Engineer: How does a minibinder hold a site that pairs a strand edge, with backbone groups to hydrogen-bond, and a helix face that is partly greasy and partly polar? The target is TonB from Enterobacterales.

Target sequence: MKIPLLLIASLLLSACASSPPDAANIPKQIKRVRPSYPYYALSHHIEGYVRFAFDVDAEGKVSEMRILQSEPRGLFEPYVIAAVSQWRYEKHKPVKDLQMTIRFRLQQDADPAKSTMIF

Starting binder, 66 residues: EFAQIIYRSGNRYRIFRARSRRELYEIFRRYGFEEDFEEFLREFEEFLRSGEPRELPGGFFFHPFD

Computed backbone of the complex, before any changes:
Amino acid sequence: MKIPLLLIASLLLSACASSPPDAANIPKQIKRVRPSYPYYALSHHIEGYVRFAFDVDAEGKVSEMRILQSEPRGLFEPYVIAAVSQWRYEKHKPVKDLQMTIRFRLQQDADPAKSTMIF
Amino acid sequence: EFAQIIYRSGNRYRIFRARSRRELYEIFRRYGFEEDFEEFLREFEEFLRSGEPRELPGGFFFHPFD
Repeated sequence: MKIPLLLIASLLLSACASSPPDAANIPKQIKRVRPSYPYYALSHHIEGYVRFAFDVDAEGKVSEMRILQSEPRGLFEPYVIAAVSQWRYEKHKPVKDLQMTIRFRLQQDADPAKSTMIF
Repeated sequence: EFAQIIYRSGNRYRIFRARSRRELYEIFRRYGFEEDFEEFLREFEEFLRSGEPRELPGGFFFHPFD
């Protein structure tokens, strides 16, 4: 887990869609902002994740988030919240309790200048 | 658009978007924090200058617009 290559992220929301809701009722994401890698975590080579739920209102904006699990606690959450609050979805399809895990991984190739979050 | 406020209660983060100073004040009044409004405005101006996310007394979490 800690060193696996690219992990599945928001692009595989099919796990959330495997719940009985009609796929036609799930809003399409119009704008996605990637969380910044916290400088402290980057400089100390700390990887982790945040699992959360969120609600989308009728205007296609994120109205609420709920942090379900994070590791390490307190480090990545502010950056995930900052990014997700800027996400935008298709209007007129409000939905509650979409779930996602955002993982913070460092690239493991020989080019350290590319050590960034893979989302 | 004027400000985005993230209100934290436990693990729950409610996101309010104000289009004007008056809308922002009404949010503070609704949650019973109107006495903190002027201090928040000073912190908000400092945030605009610094660009870093901030957590404020009373559980508010300030986040910049896009």

Analyst: Every structure and outcome here is predicted rather than measured. At the start, the binder's second strand and the loop before it pair with the target's backbone at S63, M65 and I67. Its first and fourth strands face the target helix carrying I81, A82, S85 and Q86. Each round is compared with the template, meaning the best design so far.

Engineer: Binder H63, in the fourth strand, lies against target A82 and Q86 and hydrogen-bonds to the A82 backbone. What does H63->L do?

Analyst: It ranks higher and becomes the template. Leucine gives up the hydrogen bond and only grazes target I81 and S85, while binder R14 gains a salt bridge to target E64. A nonpolar side chain may suit this part of the helix, though such light contact is thin evidence.

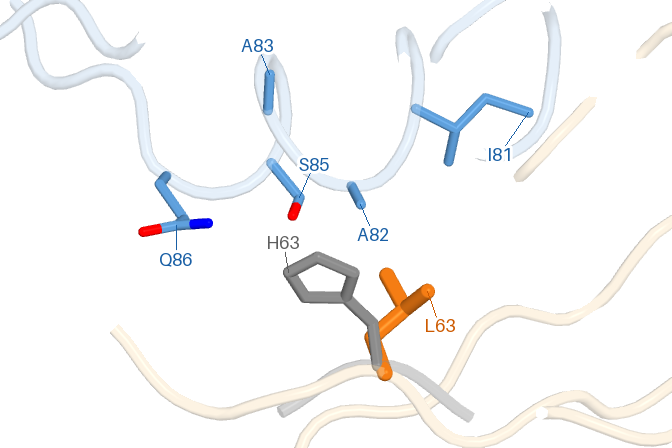
H63->L is shown with the old side chain in gray, the new one in orange, and target I81, A82, A83, S85 and Q86 in blue. Only one of the repeated predictions is pictured each time, with dashes for its possible hydrogen bonds; some don't hold up in repeat predictions, and the text doesn't count them.

Engineer: In the binder's first strand, Q4 hydrogen-bonds to target S85. How does Q4->I fare?

Analyst: That mutation ranks lower, so Q4 stays. Isoleucine just brushes S85, and binder R14 loses its salt bridge. On this template, it probably gains too little packing to repay the lost hydrogen bond.

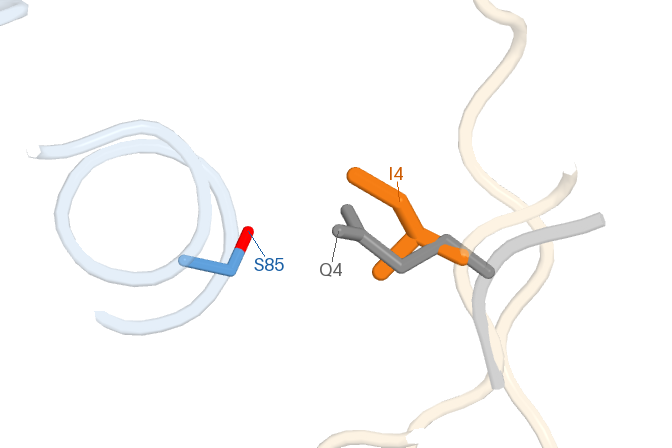
Q4->I is shown beside target S85.

Engineer: And Q4->P, replacing the same partner of target S85?

Analyst: Proline ranks lower too. It scarcely reaches S85, although binder L63 now rests on target P78 and I81. Proline lacks a backbone NH and generally fits strands poorly, which may add to the cost of losing the hydrogen bond.

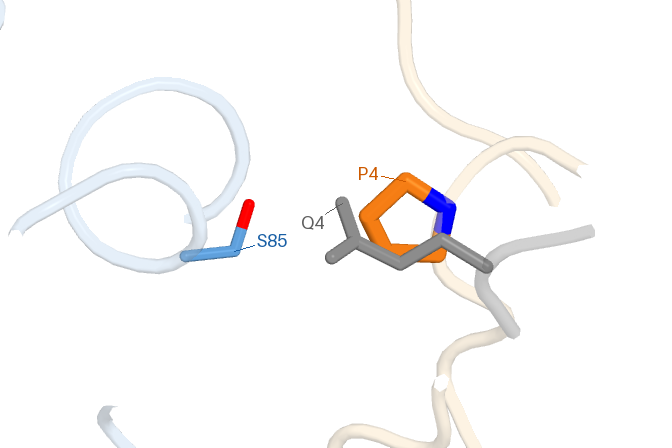
Q4->P is shown next to target S85.

Engineer: What about Q4->I + S50->T? Q4 has its bond to target S85, while S50, in the binder's second helix, has no lasting target contact.

Analyst: The pair ranks lower and is dropped. I4 skims target S85 and Q86, and T50 stays out of the interface. This resembles Q4->I alone, with no sign of a rescue by threonine.

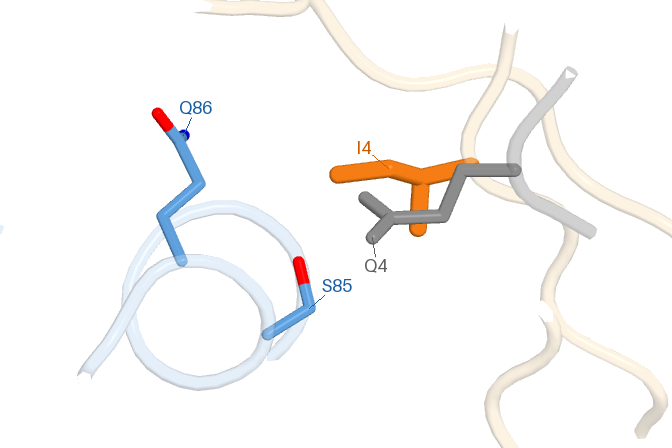
Q4->I is shown with target S85 and Q86.

Engineer: Binder N11, in a loop, hydrogen-bonds to the backbone of target I67. What happens with N11->D?

Analyst: The ranking is about level, so the template keeps N11. Aspartate preserves the backbone pairing, leans on I67 and forms a salt bridge with target R73. That may merely offset the loss of asparagine's other hydrogen bond to I67.

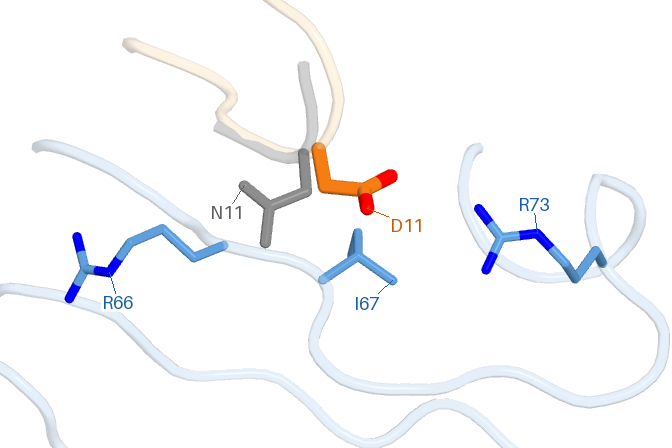
N11->D is shown among target R66, I67 and R73.

Engineer: Back at the binder glutamine bonded to target S85, what does Q4->F give?

Analyst: A design that ranks lower. The ring does lie against target S85 and Q86, but the hydrogen bond and binder R14's salt bridge are gone. The added packing apparently falls short of replacing them.

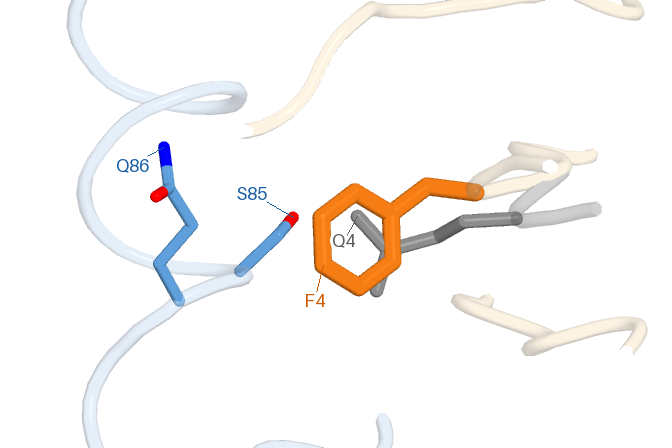
Q4->F is shown alongside target S85 and Q86.

Engineer: Take I6->A + P64->H. Binder I6, in the first strand, now only grazes target I81, and P64, in the fourth, has no regular partner on the target.

Analyst: Together they rank higher, and both enter the template. A6 makes no lasting contact, while H64 sits against target Q86 and hydrogen-bonds to it. A binder loop also engages: E52 touches and hydrogen-bonds to target Y79, and P53 meets target P78. Binder R14's salt bridge and I15's contact with target V62 are lost. Wider coverage of the helix plausibly explains the gain, but neither mutation can be credited alone.

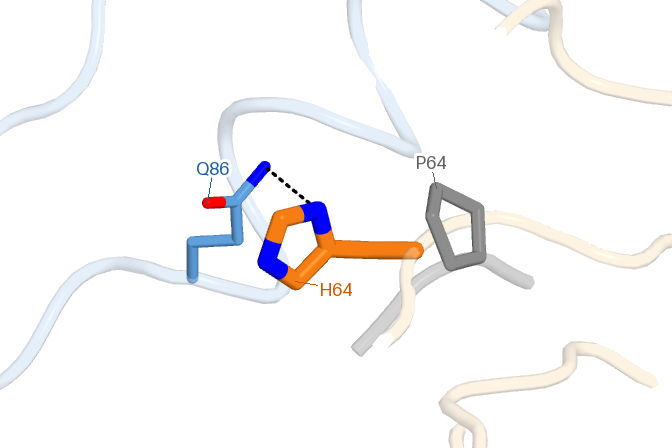
P64->H is shown with target Q86.

Engineer: G51 is a binder loop residue with no consistent target contact. How about G51->R?

Analyst: It ranks about the same and is not carried forward. Arginine finds no stable partner either, which is probably why little changes.

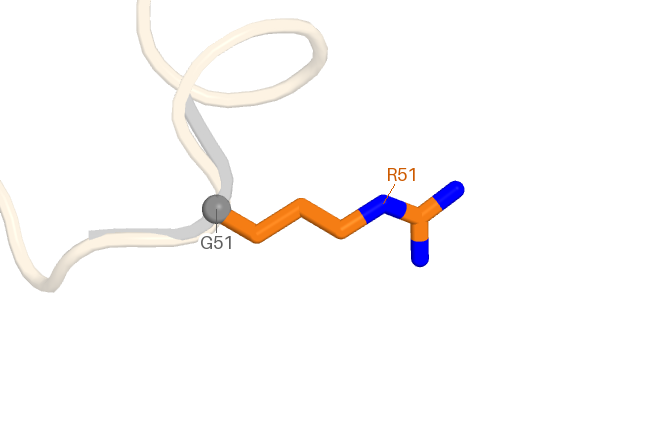
G51->R is shown with no target residue near enough to draw.

Engineer: Binder L63 now rests on target I81 and A82. What comes of L63->V?

Analyst: Valine ranks lower. It keeps the A82 contact but loses I81, and binder Q4 loses its bond to target S85. The shorter side chain seems unable to span this nonpolar patch.

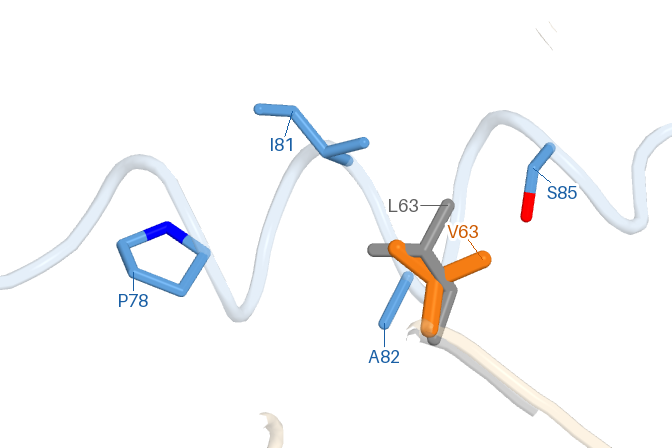
L63->V is shown with target P78, I81, A82 and S85.

Engineer: R14, in the binder's second strand, has only glancing contact with target S63 and E64. What does R14->M do?

Analyst: The design ranks lower, so R14 remains. Methionine lies against E64 but has no charge. Even without a steady salt bridge, arginine may offer useful attraction to that acidic residue.

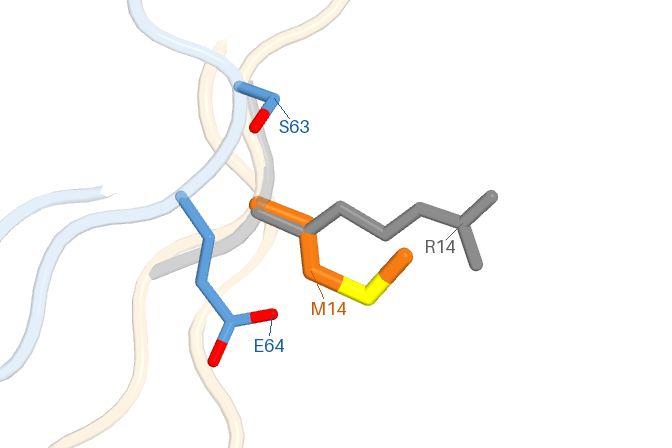
R14->M is shown beside target S63 and E64.

Engineer: On the same strand, R17 lies along target K61 and hydrogen-bonds to the backbones of V62 and S85, close to the target's similarly charged R88. And R17->S?

Analyst: Serine ranks lower. It hardly reaches K61 and makes neither hydrogen bond, although binder Q4 gains contact with S85. Arginine's bridge between target strand and helix appears to be worth any repulsion from R88.

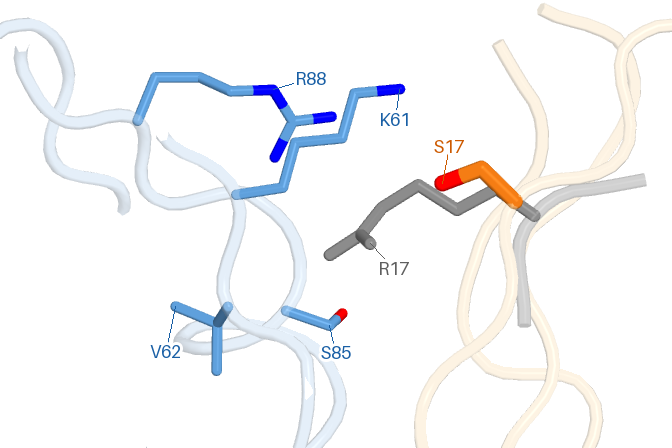
R17->S is shown among target K61, V62, S85 and R88.

Engineer: What about L63->A, at the binder leucine covering target I81 and A82?

Analyst: It ranks lower than the template. Alanine only brushes target A82 and S85. Binder F61 picks up contact with I81, but that apparently cannot replace leucine's bulk.

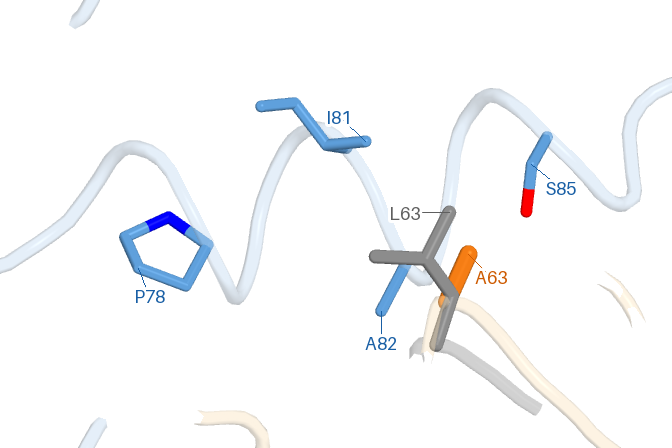
L63->A is shown near target P78, I81, A82 and S85.

Engineer: How does R17->K compare, given that binder arginine's contact with target K61 and its bonds to V62 and S85?

Analyst: Lysine also ranks lower. It loses those contacts yet remains a positive charge near target R88. Taken with serine, this suggests that the position needs the reach and hydrogen-bond donors of arginine's guanidinium group, beyond simple charge.

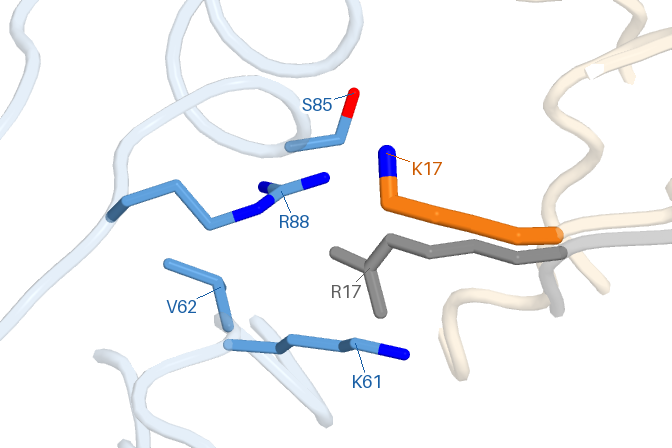
R17->K is shown with target K61, V62, S85 and R88.

Engineer: Binder Q4 still hydrogen-bonds to target S85. What does Q4->I do on the present template?

Analyst: This time it ranks higher, and I4 joins the template. Isoleucine now sits firmly against target S85 and Q86, where its earlier contact was faint. The template has since acquired I6->A + P64->H, which may seat the sheet so that packing repays the lost bond. A mutation's value can depend on its neighbours.

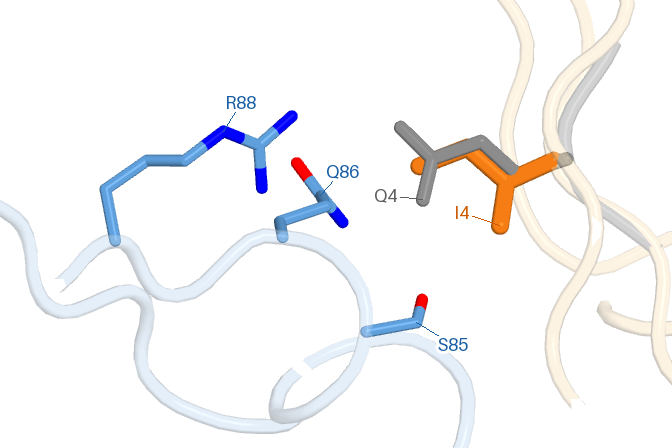
Q4->I is shown with target S85, Q86 and R88.

Engineer: With binder L63 still on target I81 and A82, what follows from L63->Y?

Analyst: Tyrosine ranks lower, leaving leucine in place. The ring covers target P78 as well as I81 and A82, but binder H64 loses both its packing and its hydrogen bond with target Q86. The extra bulk probably disturbs that neighbouring contact.

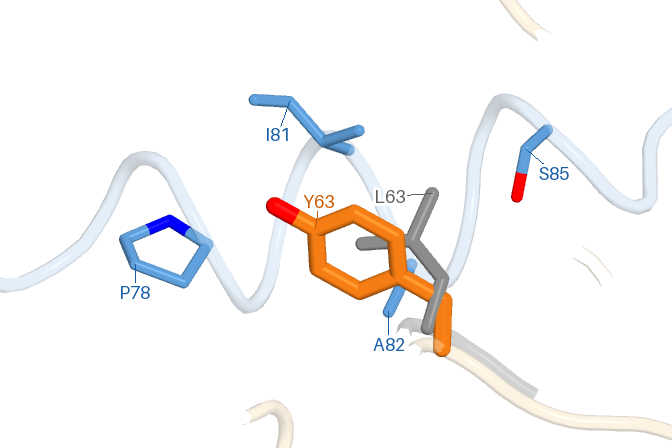
L63->Y is shown beside target P78, I81, A82 and S85.

Engineer: F37, in the binder's second helix, has no persistent target contact. What does F37->Y do?

Analyst: It ranks higher and is kept. Y37 also stays out of the interface. Elsewhere, binder E52 gains contact with target Y39 and P53 with target A82, while binder I15 loses contact with target S85. An indirect shift of the loop is possible, but the contacts give no direct explanation.

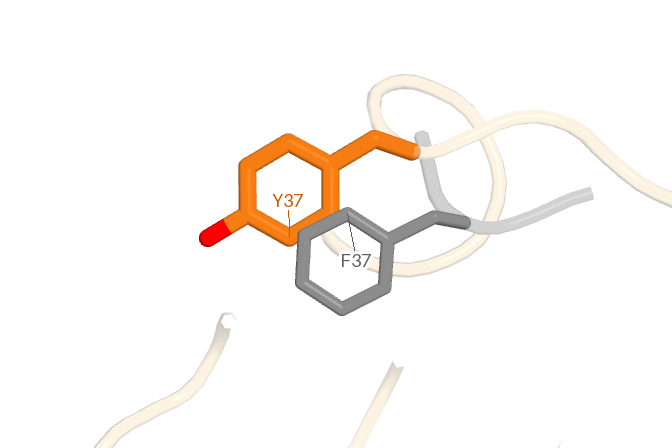
F37->Y is shown with no target residue close enough to draw.

Engineer: Which design is best overall?

Analyst: The one carrying Q4->I + I6->A + F37->Y + H63->L + P64->H. It ranks far higher than the start, and its interface is predicted with confidence.

Final binder: EFAIIAYRSGNRYRIFRARSRRELYEIFRRYGFEEDYEEFLREFEEFLRSGEPRELPGGFFFLHFD

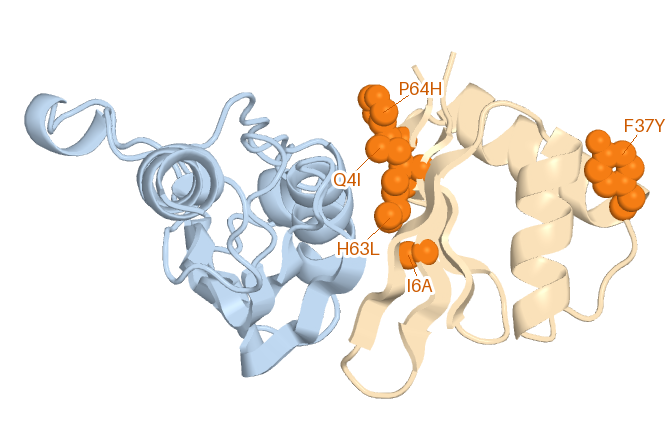
The whole final complex is shown with the target in pale blue, the binder in pale orange, and side chains that differ from the start as orange spheres.

Engineer: So what does this target want from a binder?

Analyst: The predictions favor pairing with the strand edge while covering the helix beside it. Binder N11, Y13 and I15 make backbone hydrogen bonds to target I67, M65 and S63. Binder R12 forms a salt bridge with target E64, and arginine is preferred to methionine at nearby position 14. Binder position 17 favors arginine, which ties together the target's V62 and S85 backbones as serine and lysine do not.

On the helix, the models favor a medium-sized nonpolar side chain, leucine, at binder position 63 over target I81 and A82. Alanine and valine look too small, and tyrosine too bulky. The best design also sets binder H64, introduced together with A6, against target Q86, and its E52 and P53 loop against target Y39, P78, Y79 and A82. Away from the interface, tyrosine is favored at binder position 37.

At binder position 4, the predictions disfavor proline and phenylalanine where tried, and favor trading glutamine's hydrogen bond for isoleucine only when the surrounding design lets it pack against target S85 and Q86.